# Designing a minibinder for a DUF5615 domain-containing protein

How do you grip a surface where oily side chains lie among lysines? This site, on a DUF5615 domain-containing protein from the Microgenomates group, combines lysine-rich helices, aromatic and aliphatic patches, and a strand with backbone groups available for hydrogen bonding. A binder has to cover the nonpolar parts while leaving the charges access to water or to a partner.

The target sequence is: MSKKLKFIADESLEYSIVLWLRKLNYDVIAIAEDFPSLEDERVLEKATQETRIIITNDKDFGDLIFLKQLPHKGVVLLRFRTEVVKTKIKFLKSFLKNYSNKIINKFTVIDESKIRIRKSEDS

The starting binder, 83 residues forming three helices and a short strand, is: NPPQFTPEEKVVGDAAHGRAMHQLMRENGGEVSWADFIARWRENLKQSPLFSGWSDAELDDFIDRMLESFAHEGDPILEALEQ

The predicted pose of the binder on its target:
């Protein structure tokens, strides 16, 4: 109960990452569990309504936020070239360890070379 | 293969890690390269008496072990196998 961030994981995110976030006491809804095949725009609507940060491998959420300017409460986009979950967890943990509250209402991109946090329009 | 640390190494290592991330995020306006982060973490470790006598190779090995330990904290595969 020590972590207060709430996430929603779209179907692109590896389920072992969902389990890892839950082990760290984050509140995570996994679209694959409760709402299979839900479209990205609907995932974004649900995340916004429930004040959840989306965590995803699907770059199309960038189009929804920057091109279509849809509201959101935060997005973490993983752009790793590898599909090795252990590698993704290493970088995610390194970032979330000290910066978890900095991703609220932000569009964050994490890949093998860097972390980039970008403020979108007003939430 | 969980990495091994003394309690003191873990505490100082974590503090140096947090300082490096905070410093670079502030300095670069929200963009942090992993190469710069690792270099800053290493430099912050050198500032501690615990690590001041360590070679660059020993510091790099310690950083690698710390990063590997992050992957094992809350490891979903190990937790799933134990369920």
């Amino acid at each position: 109960m020590s972590k207060k961030l709430k996430f929603i994981a779209d179907e692109s995110l590896e389920y072992s990452i969902v389990l890892w976030l839950r082990k760290l006491n984050y509140d995570v809804i996994a679209i694959a569990e409760d709402f299979p095949s839900l479209e990205d725009e609907r995932v974004l609507e649900k995340a916004t309504q429930e004040t959840r940060i989306i965590i995803t491998n699907d770059k199309d959420f960038g189009d929804l936020i920057f091109l279509k300017q849809l509201p959101h409460k935060g997005v973490v986009l993983l752009r790793f070239r590898t599909e090795v979950v252990k590698t993704k967890i290493k970088f995610l943990k390194s970032f979330l360890k000290n910066y978890s509250n900095k991703i609220i209402n932000k569009f964050t991109v994490i890949d093998e070379s860097k972390i980039r946090i970008r403020k979108s329009e007003d939430s | 293969n969980p990495p091994q640390f003394t309690p003191e190494e873990k505490v100082v290592g974590d503090a140096a890690h947090g300082r490096a991330m905070h410093q670079l995020m502030r300095e670069n306006g929200g963009e942090v390269s992993w190469a710069d982060f690792i270099a800053r973490w290493r430099e912050n470790l050198k500032q501690s008496p615990l690590f001041s006598g360590w070679s660059d190779a020993e510091l790099d090995d310690f950083i690698d072990r710390m990063l590997e330990s992050f992957a094992h904290e809350g490891d979903p595969i190990l937790e799933a196998l134990e369920q």

All structures and outcomes here are computed rather than measured, so they may be mistaken. Each round makes substitutions in the baseline, the best design up to that point, and is judged against it.

## Round 1: S52A+M66Y

Binder S52 sits in a loop and M66 in helix 3, neither in lasting contact with the target. Is S52A+M66Y bad news for predicted binding?

No, predicted binding rises, and this becomes the baseline. A52 stays clear of the target, Y66 grazes target K97, and binder F70 gains contact with target K90. The tyrosine may help seat helix 3, though its effect cannot be separated from the alanine's.

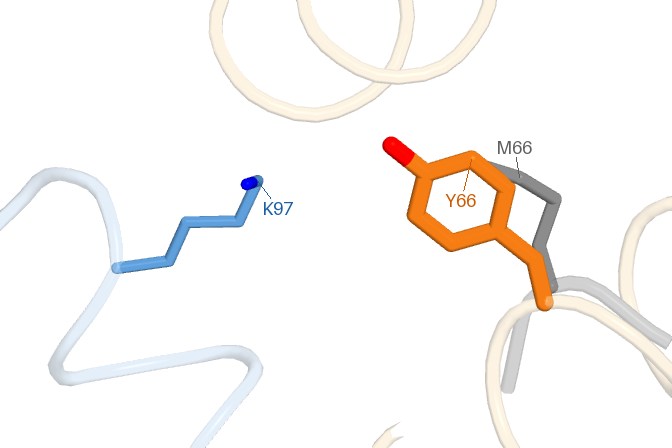
M66Y beside target K97, with the old side chain gray, the new one orange and target residues blue. Only one of the repeated predictions is pictured each time, with dashes for its possible hydrogen bonds; only those that persist from model to model count as bonds in the text.

## Round 2: M25Y+E82S

Binder M25, in helix 1, nestles among target F95, Y99, I115 and I117, while E82 in helix 3 has no regular partner. Is this pair an upgrade?

No, it is a large predicted downgrade, with no reliable placement on the target. A rigid ring may fit poorly where flexible methionine bends to suit its neighbors, but E82S could also contribute.

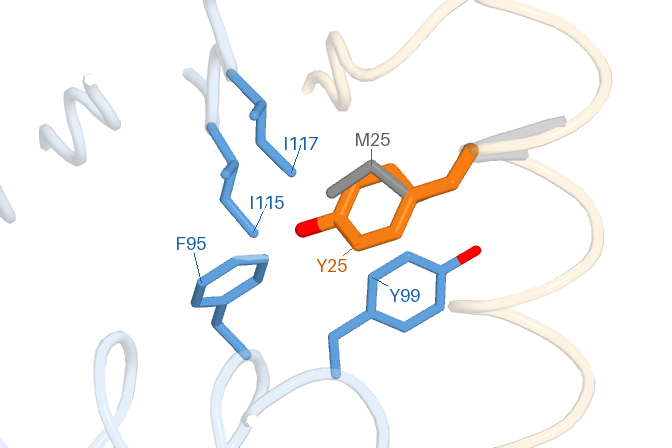
M25Y laid onto the earlier pose, among target F95, Y99, I115 and I117.

## Round 3: F70S+G74D+I77F

In binder helix 3, F70 lies against target K90, K93 and S94, G74 skims target K23, and I77 has no consistent contact. Is the binder expected to hold on more or less firmly after these substitutions?

Much less firmly, the prediction says, and the binding arrangement becomes uncertain. Serine probably cannot replace a ring that covers the lysines' hydrocarbon stems, and the two larger side chains may crowd the interface.

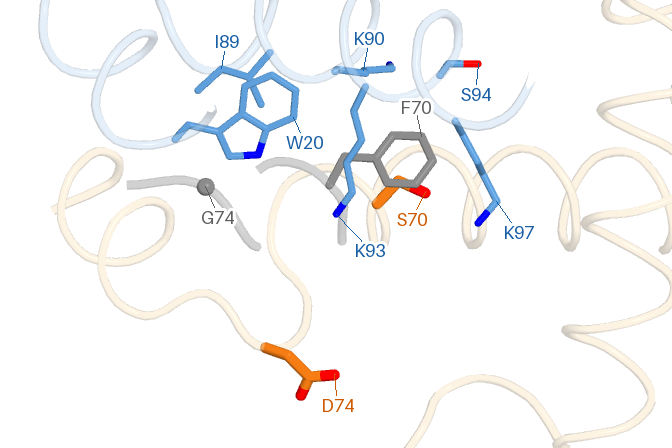
F70S and G74D with target W20, I89, K90, K93, S94 and K97.

## Round 4: M25H+W34L

Binder M25 occupies its hydrophobic patch. W34, in helix 2, lies against target F91, S94 and the stretch from E112 to I115, hydrogen bonding to the backbone of target D111 and S113. Is this variant worth synthesizing on the strength of its predicted affinity?

No, it is predicted to bind far worse, and no convincing complex emerges. Histidine brings polarity to an oily patch, while leucine lacks tryptophan's broad face and ring NH. Either could explain the loss.

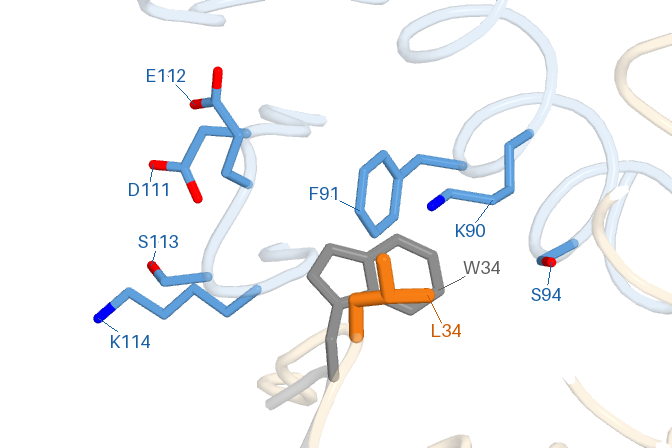
W34L laid onto the earlier pose, with target K90, F91, S94 and D111 through K114.

## Round 5: N1Q+G74A

Binder N1, at the chain's tip, does not engage the target, and G74 only skims target K23. Does N1Q+G74A spell trouble?

No, predicted binding improves greatly, giving a new baseline. Q1 stays free, and A74 brushes target K86 and I89. Binder H22 gains a hydrogen bond to the backbone of target N98, E31 trades its salt bridge with target R116 for packing, and F70 shifts from target K90 to K97. Alanine favors a helix more than glycine does and may steady helix 3, although it is not tested alone.

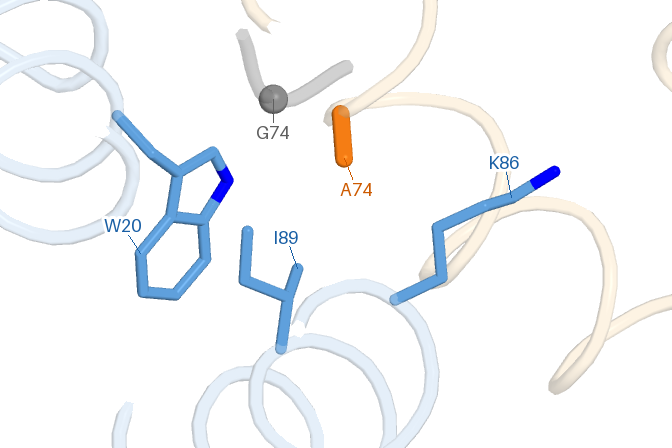
G74A near target W20, K86 and I89.

## Round 6: K10R+A71G+L81I

Binder K10, in helix 1, sits near the similarly positive target K97. In helix 3, A71 rests on target K86, and L81 on target S16 and L19. Does this set improve on the baseline?

No, it is a predicted step down. R10 makes no lasting contact, G71 only grazes target K86 and K90, and I81 keeps leucine's partners. Losing alanine's methyl group may weaken both the packing and the helix.

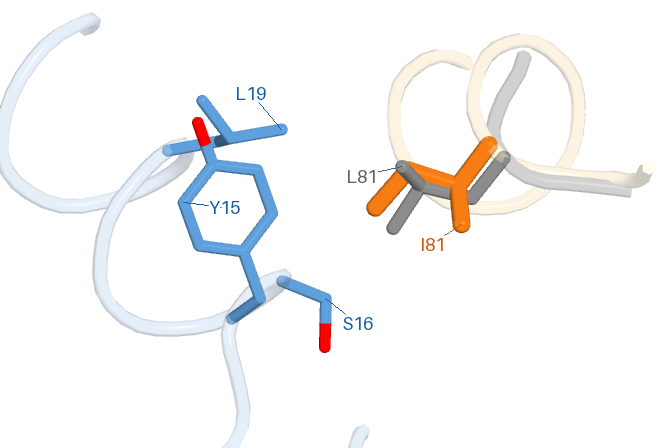
L81I beside target Y15, S16 and L19.

## Round 7: V11E+E79W

Neither binder V11 in helix 1 nor E79 in helix 3 holds onto the target in the baseline. Will modelled binding be stronger or weaker?

Neither: it is expected to be similar, so the baseline stands. E11 and W79 also stay out of contact, which probably explains why such big chemical changes matter so little.

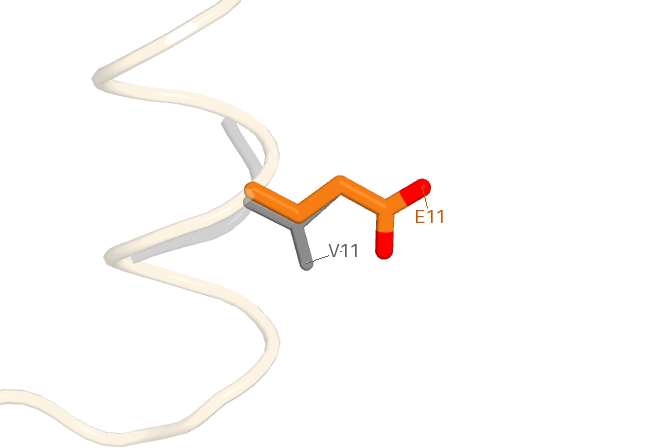
V11E, with no target residue close enough to draw.

## Round 8: H17Y+E73L

Binder H17, in helix 1, touches target S94 and K97 and hydrogen bonds to N98. E73, in helix 3, hydrogen bonds to target W20 and forms a salt bridge with K93. Would its predicted grip persuade you to make this variant?

No, it is predicted to bind far worse and finds no dependable position. Leucine cannot form glutamate's polar bonds, and tyrosine may be too long to reproduce histidine's.

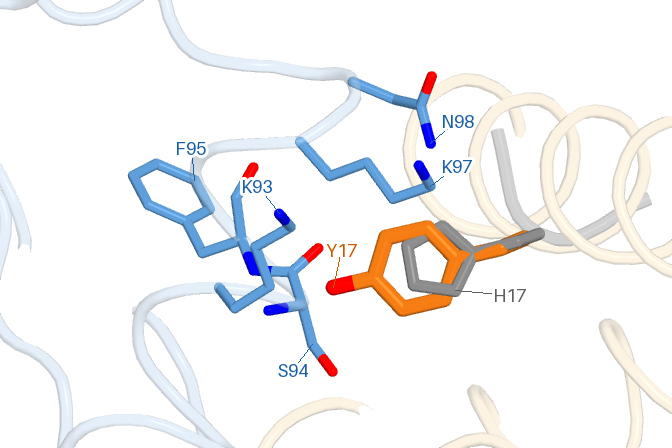
H17Y laid onto the earlier pose, with target K93, S94, F95, K97 and N98.

## Round 9: F70L+A74F

Binder F70 now covers target K93, S94 and K97, while A74 lightly meets target K86 and I89. Is moving the phenylalanine along the helix bad news?

Yes, modelled binding suffers badly. L70 keeps target K93 and S94 but loses K97, and F74 finds no partner. Binder L67 loses target K90, and binder A71 and D75 both lose target K86. This spreading loss suggests that helix 3 shifts, perhaps because position 74 has little room.

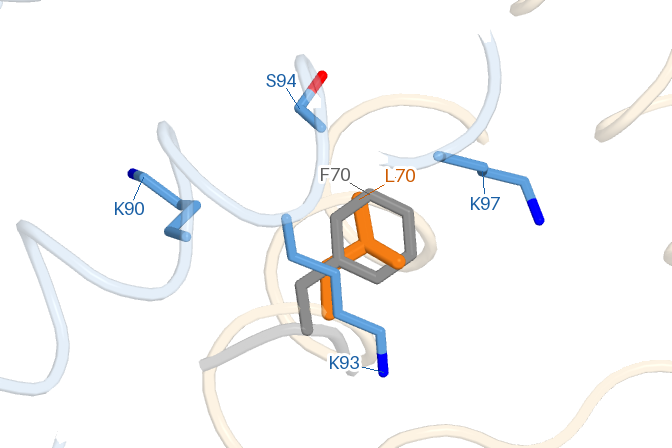
F70L with target K90, K93, S94 and K97.

## Round 10: D14P+E31D+F70L

Binder D14, in helix 1, forms a salt bridge with target K97. E31, on the strand, forms one with target K114 and touches R116, and F70 covers target K93, S94 and K97. Is this an upgrade?

No, the prediction is a steep downgrade with no trustworthy docking. Proline removes a charge and tends to break helices, while aspartate shortens glutamate's reach. Round 9 stays docked with L70, so that substitution is probably not the whole cause.

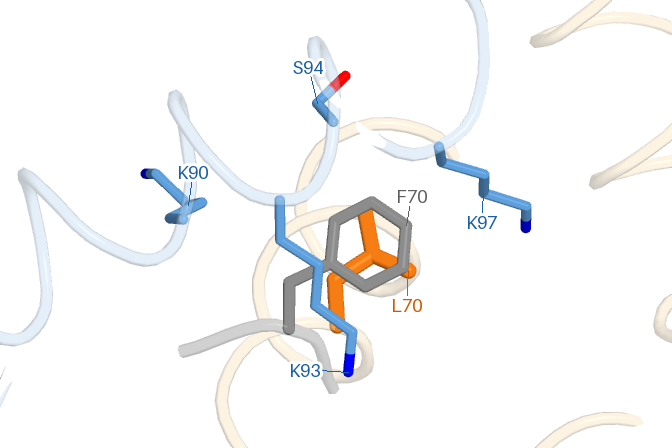
F70L beside target K90, K93, S94 and K97.

## Round 11: Y66W+A71D

Binder Y66 grazes target K97, and A71 rests against target K86. Does enlarging one and charging the other help or hurt?

It hurts a great deal, according to the prediction. W66 makes fuller contact with target K97, but D71 leaves K86 and only brushes target I89 and K93. Binder E31 regains its salt bridge with target R116, while H22 loses target N98 and Y99. The binder seems to resettle, perhaps because aspartate suits a close packing position poorly, even near lysines.

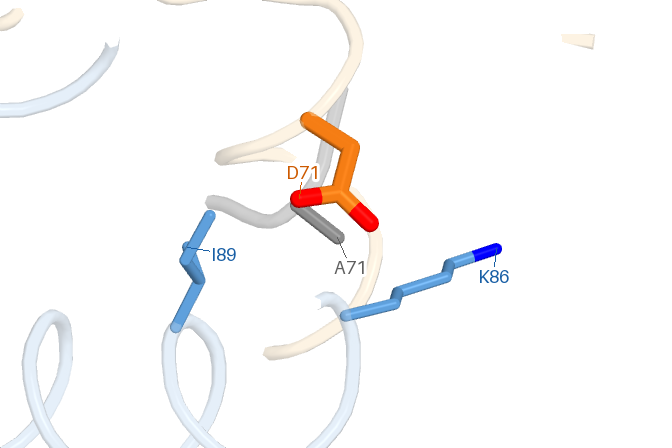
A71D near target K86 and I89, with the old binder laid onto the new pose.

## Round 12: V32E+D75Y

Binder V32, on the strand, pairs backbone to backbone with target I115. D75, in helix 3, forms a salt bridge with target K86. Is this one worth making?

No, expected binding is far poorer, and the model cannot settle on a complex. Tyrosine gives up the charge pairing. Glutamate keeps the backbone groups but favors strands less than valine does, so it may loosen that pairing too.

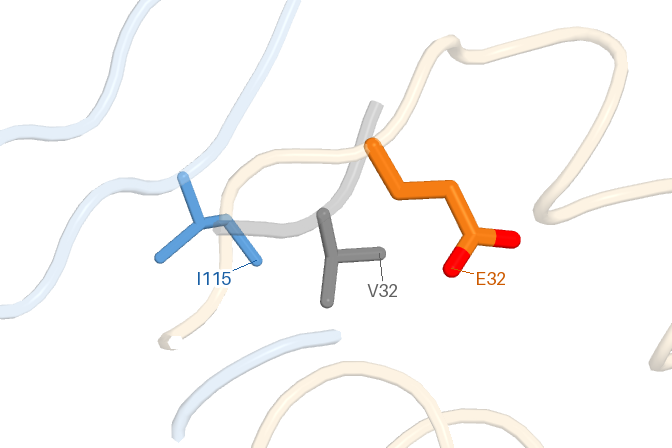
V32E laid onto the earlier pose, beside target I115.

## Round 13: G18Y+F70H+D75Y

Binder G18, in helix 1, just reaches target N98. F70 covers target K93, S94 and K97, and D75 pairs with target K86. Are three new rings bad for computed binding?

Yes, predicted binding falls sharply, leaving the placement unresolved. Tyrosine may not fit in glycine's space, histidine is a more polar cover for lysine stems, and D75's charge is gone again. Their shares of the loss are unknown.

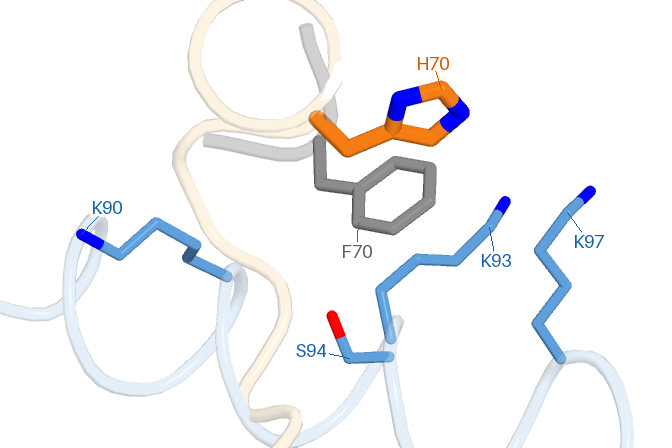
F70H laid onto the earlier pose, with target K90, K93, S94 and K97.

## Round 14: M25Y+S33T+A71V

Binder M25 sits among target F95, Y99, I115 and I117. S33, on the strand, skims target S113 and K114, and A71 meets target K86. Do these substitutions beat the baseline?

No, they are a major predicted downgrade. Y25 keeps target Y99 and I117 and reaches K102, but loses F95 and I115. T33 leans on target K114, and V71 on K86 and K90. Binder H22 loses its hydrogen bond to target N98, and E73 its packing against target K93. Tyrosine can evidently dock here, but seems unable to fill the patch as methionine does.

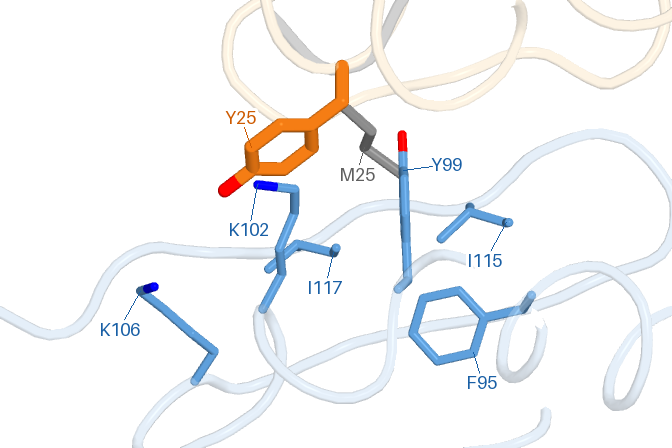
M25Y with target F95, Y99, K102, K106, I115 and I117.

## Round 15: F70N+E73L

Binder F70 and E73 both contact target K93, with F70 also reaching S94 and K97, and E73 bonding to W20. Does predicted affinity rise or fall when their nonpolar and polar characters are exchanged?

It falls a long way, and the predicted complex is unreliable. The baseline plausibly meets target K93 in two ways, with a ring along its stem and an acid at its tip. This pair removes both.

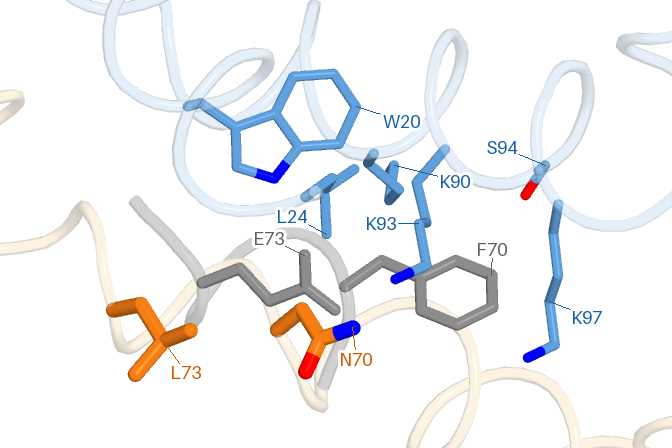
F70N and E73L laid onto the earlier pose, with target W20, L24, K90, K93, S94 and K97.

## Round 16: I38M+L81A

Binder I38, in helix 2, has no consistent target contact, while L81 lies against target S16 and L19. Does this variant merit synthesis?

No, its predicted binding is weaker. Neither M38 nor A81 engages the target. Alanine looks too short to reach leucine's partners, a plausible source of the decline.

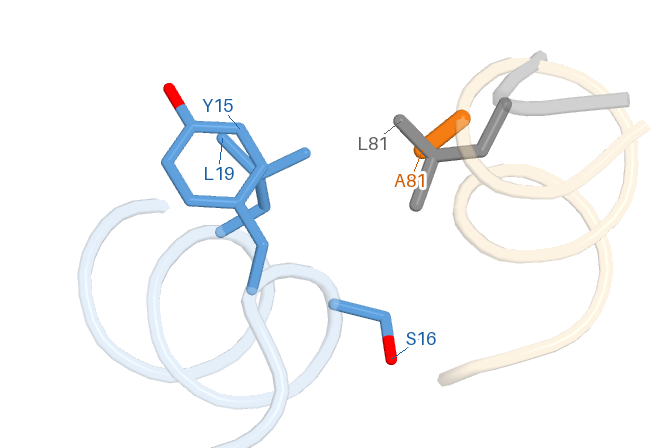
L81A beside target Y15, S16 and L19.

## Round 17: V11E+I38Y+E79W

Binder V11, I38 and E79 all lack lasting contact with the target. Is changing them together bad news?

No, computed binding rises, and all three substitutions enter the baseline. E11 and W79 remain free, while Y38 brushes target F91. Because V11E+E79W is neutral on the same baseline in round 7, I38Y is the likely source of the gain, at least in their company. Its ring may extend the aromatic cover that binder W34 gives target F91.

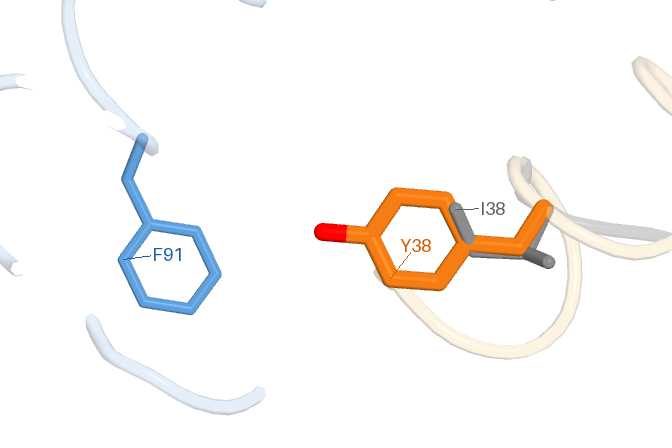
I38Y beside target F91.

## Round 18: S33R+E73K

Binder S33 skims target S113 and K114, and E73 bonds to target W20 and K93. Is adding positive charge here an upgrade?

No, it is a large predicted downgrade, without a credible docked structure. Both new side chains would face target lysines, and E73K replaces a salt bridge with likely repulsion.

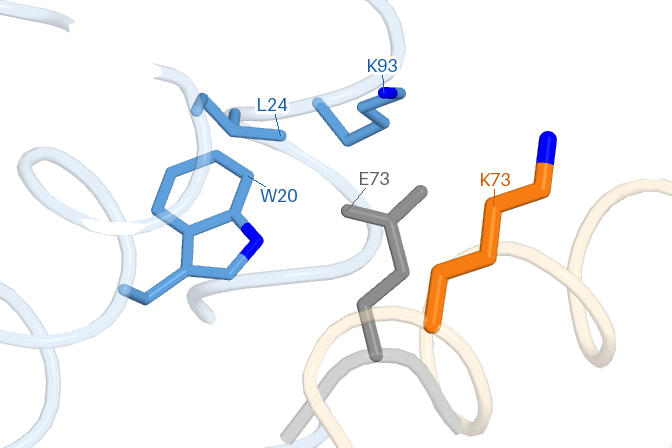
E73K laid onto the earlier pose, with target W20, L24 and K93.

## Round 19: G30T+L81W

Binder G30, in the loop before the strand, makes a backbone hydrogen bond with target I117. L81 now lies against target Y15, S16 and L19. Are larger side chains expected to strengthen or loosen the binder's hold?

They loosen it greatly, by prediction. T30 keeps the hydrogen bond and adds packing against target I117, but W81 loses its target contacts and binder A74 loses target K86. Tryptophan may be too bulky for this spot, and threonine may strain a loop suited to glycine.

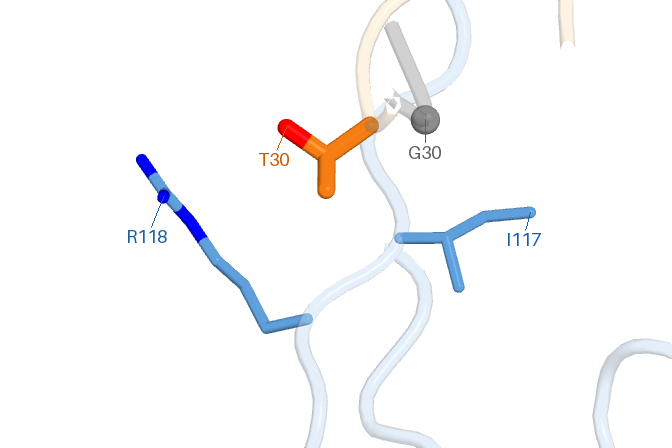
G30T beside target I117 and R118.

## What this target wants from a binder

The best design is the one from round 17, carrying N1Q+V11E+I38Y+S52A+M66Y+G74A+E79W. It is predicted to bind far better than the start, with a confidently modelled interface.

Its sequence is: QPPQFTPEEKEVGDAAHGRAMHQLMRENGGEVSWADFYARWRENLKQSPLFAGWSDAELDDFIDRYLESFAHEADPILWALEQ

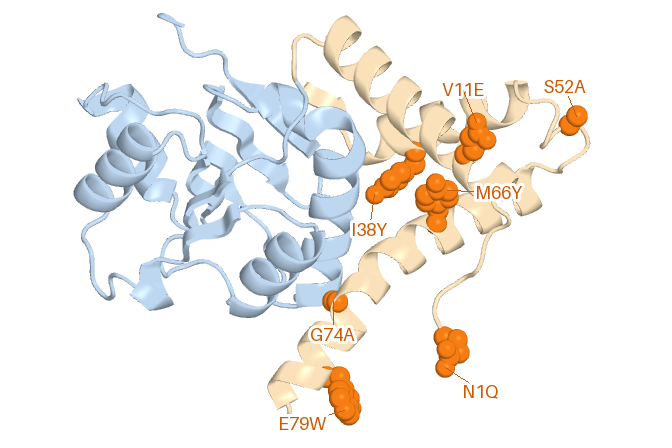
The final complex, with the target pale blue, the binder pale orange and side chains that differ from the start shown as orange spheres.

The predictions favor keeping a well-fitted hydrophobic core, though grouped substitutions leave most individual preferences as inferences. Flexible binder M25 fills the patch at target F95, Y99, I115 and I117, with M21 alongside. Broad binder W34 covers target F91, and tyrosine at 38 appears to help. Beside this core, binder G30 and V32 pair with the target strand through their backbones.

Around the core, the favored design meets target lysines with acids: binder D14 with K97, E31 with K114, E73 with K93 and D75 with K86. Binder H17 and H22 hydrogen bond to target N98. Along helix 3, the predictions favor phenylalanine at 70 across the lysine stems, small alanines at 71 and 74, and leucine at 81, which joins I77 against the target helix bearing S16 and L19.

They argue against removing or reversing those acids, replacing M25 with a ring, shrinking W34 or F70, and putting bulk or charge at 71 and 74. Binder positions 11 and 79, which lie off the target in the final design, appear to allow much more freedom.